Designing a small binder for NADH-cytochrome b5 reductase 1

This site on NADH-cytochrome b5 reductase 1 poses a mixed chemical problem. A binder has to satisfy exposed backbone along a strand, cover hydrophobic side chains, and accommodate the acidic and basic residues scattered between them. All structures and outcomes here come from computation, and none is confirmed by experiment.

Target sequence: MMTATYEKGNISRHVATLNPGDSIRVKGPKGNFLYAPNIVGHLSMIAGGTGIAPMIQVIRAALKNPFDRTTITLIYANVNNEDILLKQDLEELADVHEKRFKIFYVLNNPPPGWKGGVGFVTKDHIKEHFPNPATSDSKLLICGPPPMVAAMKKNLEDLTFPVPNTISKLHDKVFVF

Starting binder, 63 residues: QEIEITLEELLKLFDRFEVELIQDYDEDSGKLKYYVILRNGKQVYKFEVTKSEMSEVIKKLSQ

The two are predicted to dock like this:
């Protein structure tokens, strides 16, 4: 049973005005990224925490279509190993679609014997795992906490990757959710 | 006083509301906290959920 504040009718309109800090819109009339089969040759993804939500929507859409040849690389950043949402589901998808979907985890506080990235997502992680969208048939999708998004924008500038617009559009090479 | 709903009841509301997912680090407890926010115009409902419940929410939204 979840603990929740729930009000029937209009009473909650007057009580629960929210200013989300790290909120990520995942469903609603204003979804801006529309996936289409073979939209690009490669999708690069940087997700942090709950930012995995729009990413796995796109990942499932691409992978369920046997005529779609789009490949995907996900960098998924979290603080602790136990913070990785949907780890089993993501790894099952990568196992089933090994030629189309690869995952690289980055943890601030990795467990002993960790083979992934350590700390924050770095320029070296991006350069090693992602093609440059400016010179390839690829797009880069970013979703996560505002500090992570800001750090990724700086990394992209340093790598001479395209820098995302303030408000991302479908045709952009770098799309921020 | 809080009103409790089940995960199944929460998931049924997704068709009627915009869904926002929040992850917030609570420095006092040293733990991540997860919230699902349902928004429909000025109606806003905030539910604290566990990590396991957040995973189920994201799986539902990705189907």
């Amino acid at each position: 049973m979840m603990t929740a504040t729930y009000e029937k009718g209009n009473i909650s309109r007057h009580v629960a005005t929210l200013n989300p800090g790290d909120s990520i819109r995942v469903k609603g009339p204003k979804g801006n990224f529309l996936y289409a089969p073979n939209i690009v040759g490669h999708l690069s993804m940087i997700a942090g925490g709950t930012g995995i939500a729009p990413m796995i929507q796109v990942i499932r859409a691409a992978l369920k279509n046997p005529f779609d040849r789009t490949t995907i690389t996900l960098i998924y950043a979290n603080v602790n190993n136990e913070d990785i949402l949907l780890k089993q589901d993501l790894e099952e998808l990568a196992d089933v679609h090994e030629k189309r979907f690869k995952i690289f985890y980055v943890l601030n506080n990795p467990p002993p014997g960790w083979k992934g990235g350590v700390g924050f997502v770095t320029k070296d992680h991006i350069k090693e795992h992602f093609p440059n969208p400016a010179t390839s048939d690829s797009k880069l999708l970013i979703c996560g906490p505002p500090p992570m998004v800001a750090a990724m924008k700086k990394n992209l500038e340093d790598l001479t990757f395209p820098v995302p617009n303030t408000i991302s559009k479908l045709h952009d090479k770098v799309f921020v959710f | 006083q809080e009103i409790e709903i089940t995960l199944e009841e929460l998931l049924k509301l997704f068709d009627r509301f915009e869904v926002e997912l929040i992850q917030d680090y609570d420095e006092d407890s040293g733990k991540l906290k997860y919230y699902v926010i349902l928004r429909n115009g000025k109606q806003v409902y905030k539910f604290e959920v566990t990590k396991s419940e957040m995973s189920e929410v994201i799986k539902k939204l990705s189907q």

Every substitution is in the binder. Each mutant is made from, and compared with, the parent, meaning the best design so far.

Q: Tyr34, on the binder's third strand, rests against the target's Leu85. What does Tyr34Phe do?

A: The predicted effect is negative. Phe34 keeps target Leu85 and adds Thr50, but the binder sits differently. The hydroxyl may help position the ring, though the contacts do not show how.

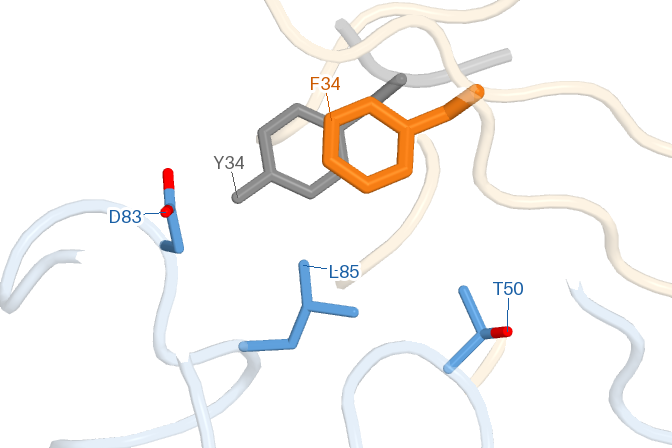
Tyr34Phe beside target Thr50, Asp83 and Leu85, with the old side chain gray, the new one orange and target residues blue, as in all close-ups. Dashes in these pictures mark polar contacts in a single prediction; a bond that most other predictions lack is treated as absent in the text.

Q: Phe47, on the fourth strand, touches target Ala4. How does Phe47Val fare?

A: It is predicted to be harmless, with no gain. The smaller valine makes no lasting contact with the target, so the ring probably contributes little.

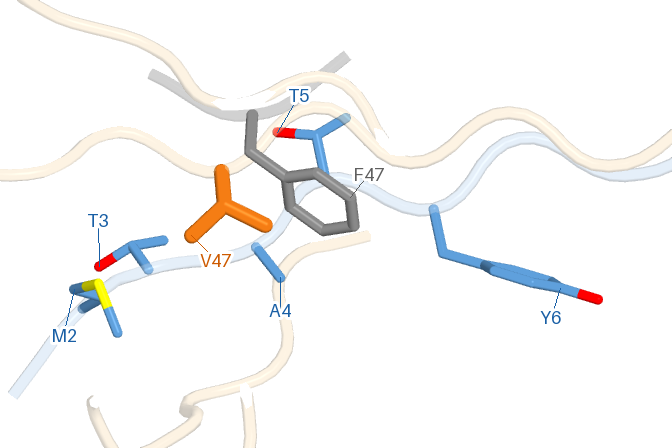
Phe47Val near target Met2 through Tyr6.

Q: On the second strand, Glu18 lies against target Gly28 and Pro29, while Gln23 touches Gly49 and hydrogen-bonds to the Thr50 backbone. What follows from Glu18Arg with Gln23Ala?

A: Predicted binding is essentially unchanged. Arg18 meets target Gly28 and the like-charged Arg25, and Ala23 only grazes Thr50. Binder Leu21 gains a backbone hydrogen bond to Thr50, which may offset the one lost.

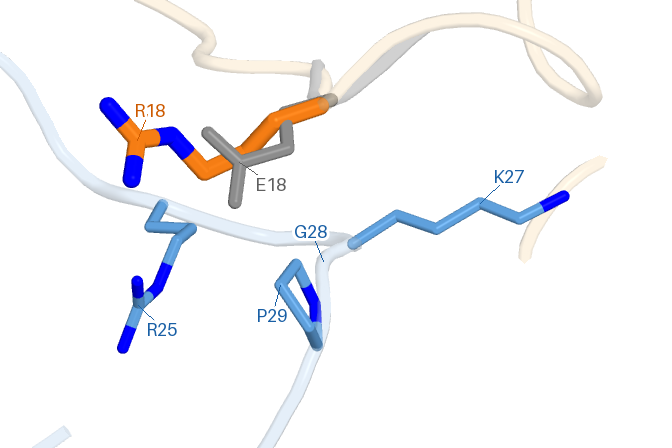
Glu18Arg with target Arg25, Lys27, Gly28 and Pro29.

Q: Leu32, on the third strand, touches target Asp83, and Val49, in a loop, touches target Met2. What about Leu32Lys with Val49Ile?

A: The mutant underperforms in silico, and the parent stays. Lys32 reaches target Val79 and Asp83 but forms no salt bridge, while Ile49 keeps Met2. An unpaired charge could be costly, but either substitution may be responsible.

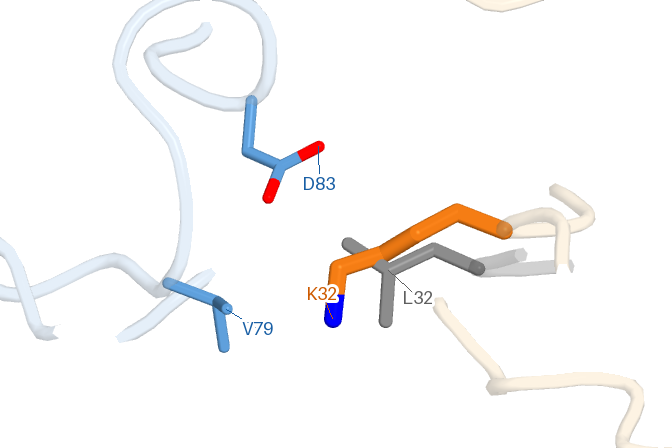
Leu32Lys with target Val79 and Asp83.

Q: Ile3, on the first strand, pairs its backbone with target Ala4 and touches Tyr6. How does Ile3Leu perform with Leu32Glu, at the position facing target Asp83?

A: It scores below the parent. Leu3 keeps target Tyr6 but loses the backbone pairing, and Glu32 brings negative charge close to Asp83. Both are plausible penalties.

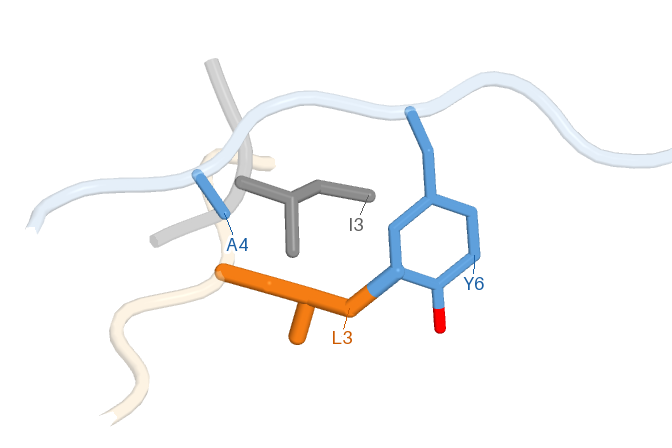
Ile3Leu with target Ala4 and Tyr6.

Q: Glu4, on the first strand, contacts target Met1, and Val44, on the fourth, skims target Ser12 and Ala16. What do Glu4Leu and Val44Ile do together?

A: The predicted effect is neutral. Leu4 meets target Tyr6 instead, and Ile44 just brushes Leu18. One peripheral contact seems to replace another.

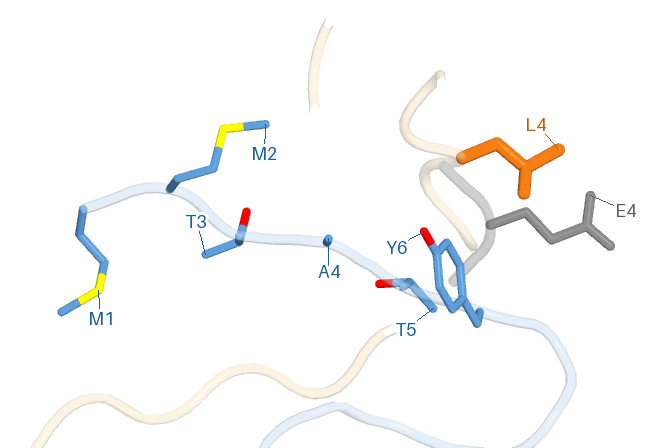
Glu4Leu near target Met1 through Tyr6.

Q: Ser55, in the second helix, hardly reaches target Leu85 and Leu86, and Leu32 touches target Asp83. What happens with Leu32Met and Ser55Asn?

A: Predicted binding is stronger, and this mutant becomes the parent. Met32 keeps target Asp83, while Asn55 nestles against Leu86 and hydrogen-bonds to its backbone. The longer reach of the amide is a likely reason, although methionine may share the credit.

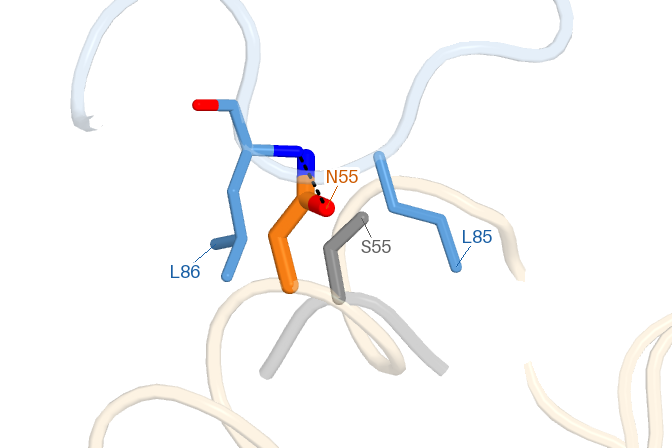
Ser55Asn with target Leu85 and Leu86.

Q: Leu21, on the second strand, pairs its backbone with target Ile24 and sets its side chain against Val26 and Thr50. What is the effect of Leu21Arg?

A: Predicted binding is much weaker. Arg21 touches target Thr50 and Ala53 and makes a backbone hydrogen bond to Thr50, but loses Ile24 and Val26. The binder moves, and its Glu18 leaves target Arg25, Gly28 and Pro29. A long, charged side chain apparently fits this largely nonpolar spot poorly.

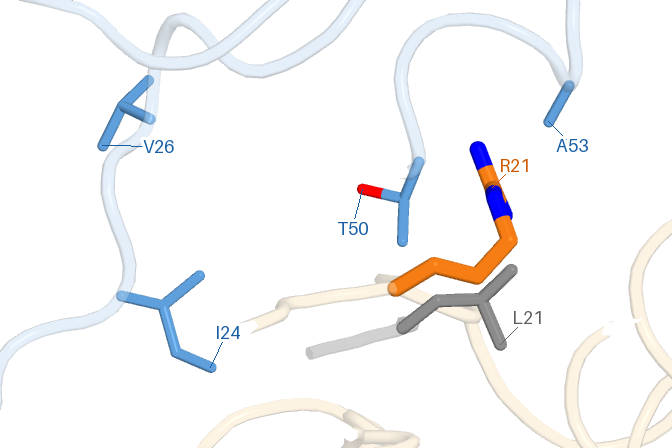
Leu21Arg with target Ile24, Val26, Thr50 and Ala53.

Q: Asn55 bonds to the backbone of target Leu86, and Glu4 touches target Met1 in the starting model. How do Glu4Asp and Asn55Thr fare together?

A: The pair is predicted to be harmful. The binder settles differently, with Asp4 against target Asn10 and Thr55 only skimming Leu85 and Leu86. Losing the hydrogen bond is a plausible cause, though Asp4 cannot be excluded.

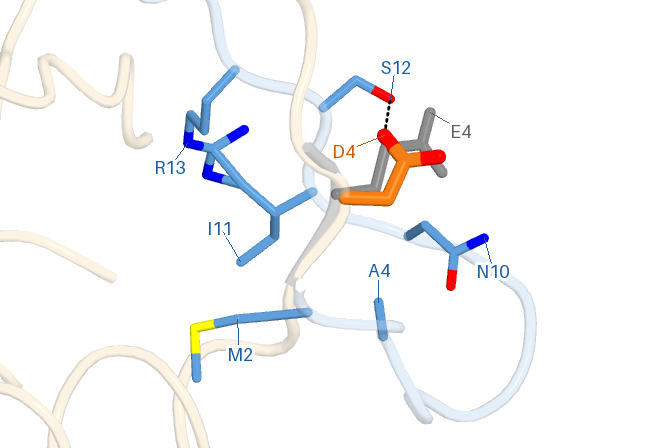
Glu4Asp near target Asn10, Ile11, Ser12 and Arg13, with the old binder laid onto the new pose.

Q: Leu21 touches target Val26 and Thr50, and Gln23 lies along Gly49 and Thr50, bonding to the latter's backbone. What about Leu21Phe with Gln23Arg?

A: This mutant scores far below the parent. Arg23 hydrogen-bonds to target Asn78 and the Asp83 backbone, while Phe21 trades Ile24 and Val26 for Ala53. The binder is displaced, and its Val19 loses backbone pairing with target Lys27. The new bonds probably cannot repay the disturbed strand.

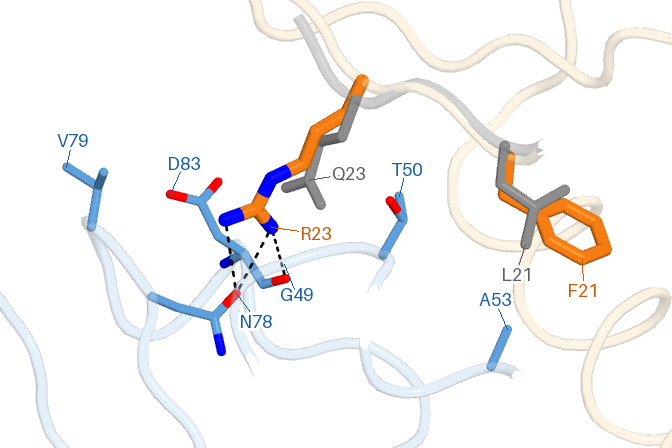
Gln23Arg and Leu21Phe near target Gly49, Thr50, Ala53, Asn78 and Asp83, with the old binder laid onto the new pose.

Q: Gln23 and Asn55 bond to the target backbone at Thr50 and Leu86, respectively. What do Gln23Leu and Asn55Asp do together?

A: The predicted effect is strongly negative. Leu23 stays against target Gly49 and Thr50 without the hydrogen bond, whereas Asp55 keeps its bond to Leu86. Binder Lys51 loses its bond to the backbone of target Glu82, and binder Glu18 leaves Gly28 and Pro29.

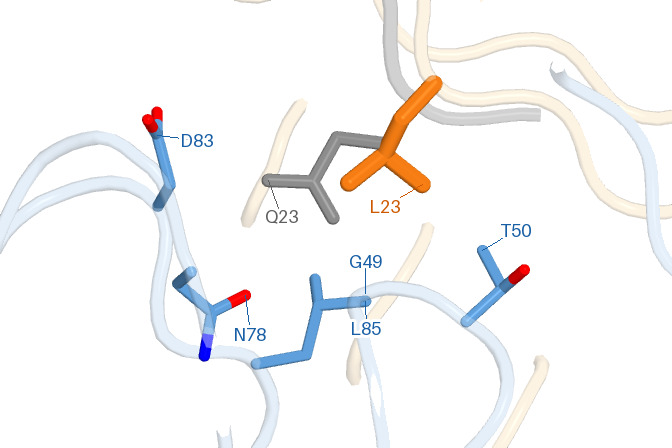
Gln23Leu with target Gly49, Thr50, Asn78, Asp83 and Leu85.

Q: What does Gln23Leu do alone, replacing the amide that bonds to target Thr50?

A: It underperforms in silico, though less severely than the pair. Leucine again touches target Gly49 and Thr50 without bonding. That loss probably matters, although the earlier alanine mutant, with its substitute bond, held level. The comparison also suggests that Asp55 adds a penalty, perhaps because that part of the target is acidic.

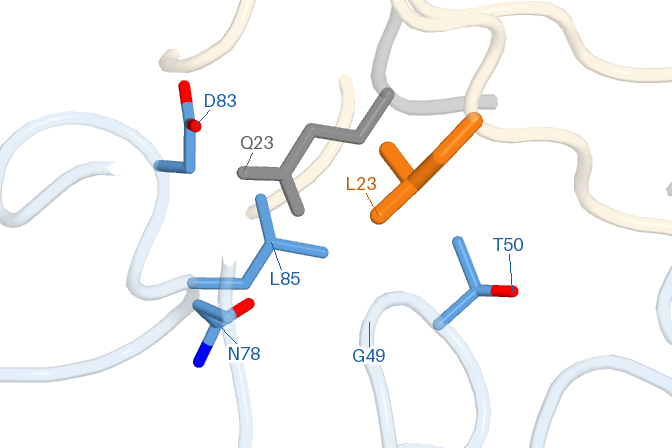
Gln23Leu on its own, near target Gly49, Thr50, Asn78, Asp83 and Leu85.

Q: Glu20, on the second strand, hydrogen-bonds to target Ser23 and forms a salt bridge with Arg25. Tyr45, on the fourth, touches target Tyr6. How does Glu20Tyr with Tyr45Phe compare?

A: It outperforms the parent in silico, and both substitutions carry forward. Tyr20 lies against target Ser23 and Arg25 without the polar bonds, and Phe45 keeps Tyr6. A ring can cover an arginine's flat surface and suits a strand, which may explain the gain, but neither change is tested alone.

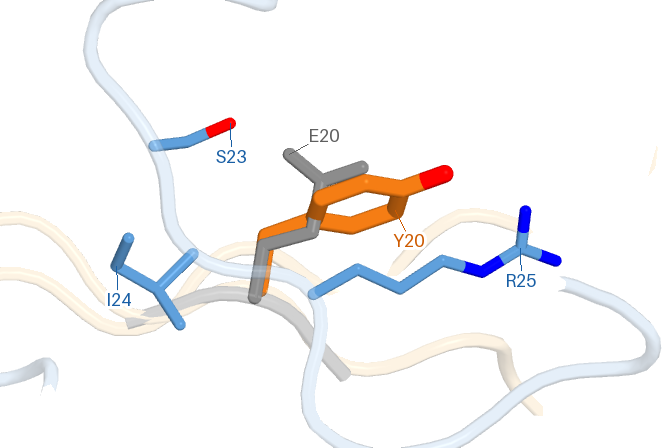
Glu20Tyr with target Ser23, Ile24 and Arg25.

Q: Glu48, on the fourth strand, grazes target Met2 and Thr3. What does Glu48Asp change?

A: The mutant scores about level with the parent, which is retained. Asp48 finds no consistent partner, the binder moves, and its Phe47 loses target Met2. This edge seems to matter little.

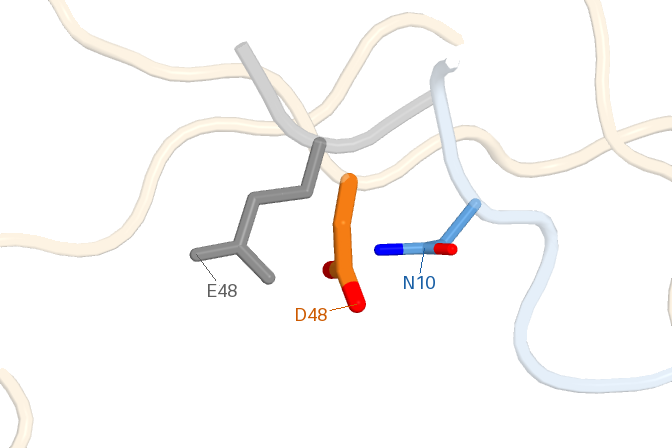
Glu48Asp with target Asn10.

Q: Ile22, on the second strand, touches target Ser23. What follows from Ile22Asp?

A: It is predicted to be helpful and gives the new parent. The aspartate still touches target Ser23, and the binder repositions, bringing its Val44 against target Leu18. No new bond from the aspartate appears, so the contacts leave the gain largely unexplained.

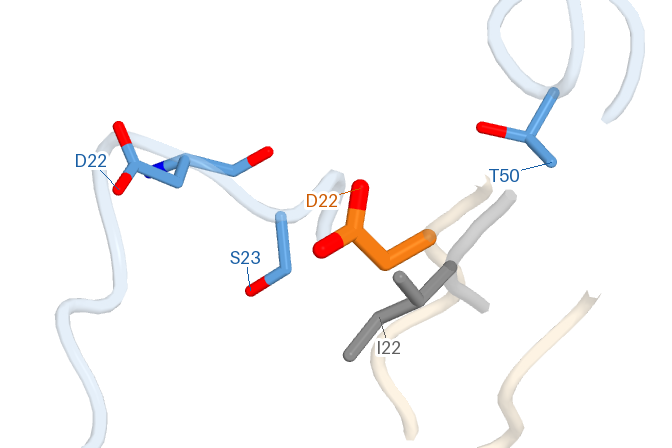
Ile22Asp in the binder, with the target's Asp22, Ser23 and Thr50.

Q: Leu21 pairs with target Ile24 and touches Val26 and Thr50, while Tyr34 rests on target Leu85. How do Leu21Trp and Tyr34Lys perform?

A: Predicted binding is far weaker. Trp21 touches target Val26, Thr50 and Ala53 but loses the Ile24 pairing, and Lys34 keeps Leu85. The binder shifts, and its Val19 loses backbone pairing with Val26. Lysine may contribute, but all three larger residues at position 21 accompany a disturbed strand, suggesting limited room.

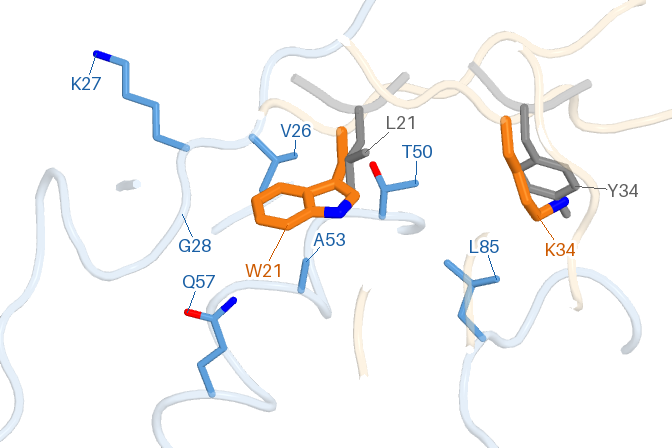
Leu21Trp and Tyr34Lys near target Val26, Thr50, Ala53 and Leu85.

Q: Glu2, in the opening loop, brushes target Thr5 and Tyr6, and Ile5, on the first strand, brushes target Met2. What about Glu2His with Ile5Leu?

A: The predicted effect is negligible, so neither is kept. His2 skims target Ala4, Thr5 and Tyr6, and Leu5 has no stable partner. Both positions appear peripheral.

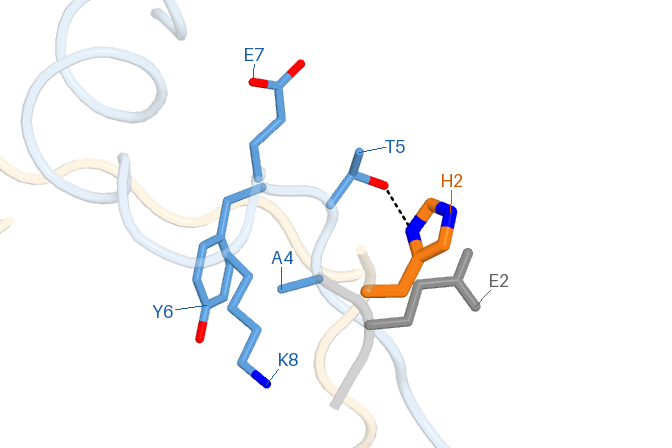
Glu2His near target Ala4 through Lys8.

Q: Glu4 has no persistent target contact in the current parent. What does Glu4Met do?

A: Predicted binding stays about the same, and so does the parent. Met4 only grazes target Asn10, Ile11 and Ser12, probably too lightly to count.

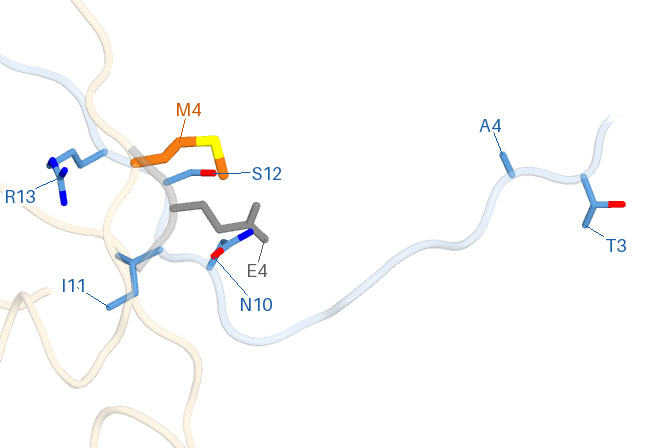
Glu4Met near target Thr3, Ala4 and Asn10 through Arg13.

The best design carries Glu20Tyr, Ile22Asp, Leu32Met, Tyr45Phe and Ser55Asn. It scores far above the start, and its interface is predicted with confidence.

Final binder: QEIEITLEELLKLFDRFEVYLDQDYDEDSGKMKYYVILRNGKQVFKFEVTKSEMNEVIKKLSQ

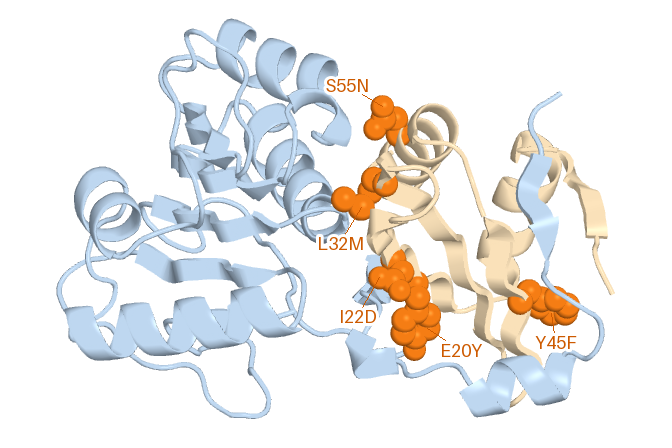
The final complex, with the target pale blue, the binder pale orange and side chains that differ from the start as orange spheres.

The predictions favor an interface built on the binder's second strand and second helix. On the strand, Val19 and Leu21 pair with target Ile24, Val26 and Lys27, and position 21 does best with leucine's moderate, nonpolar side chain. Glutamine at 23 supplies a bond to the target's Thr50 backbone. Aspartate is preferred to isoleucine at 22, and tyrosine at 20 is favored together with phenylalanine at 45.

On the helix, the models favor a neutral amide at 55 that reaches the backbone of target Leu86, alongside uncharged methionine at 32. Tyrosine at 34 covers target Leu85. Binder Met54 and Ile58 add hydrophobic contact with target Leu85 and Leu86, and Lys51, Leu61 and Ser62 add hydrogen bonds, though these positions are untested.

The predictions argue against bulky residues at 21, leucine at 23 and phenylalanine at 34. From paired substitutions, they also caution against charge at 32 and aspartate or threonine at 55. Changes at the edges, including positions 2, 5, 44, 47 and 48, offer little predicted gain.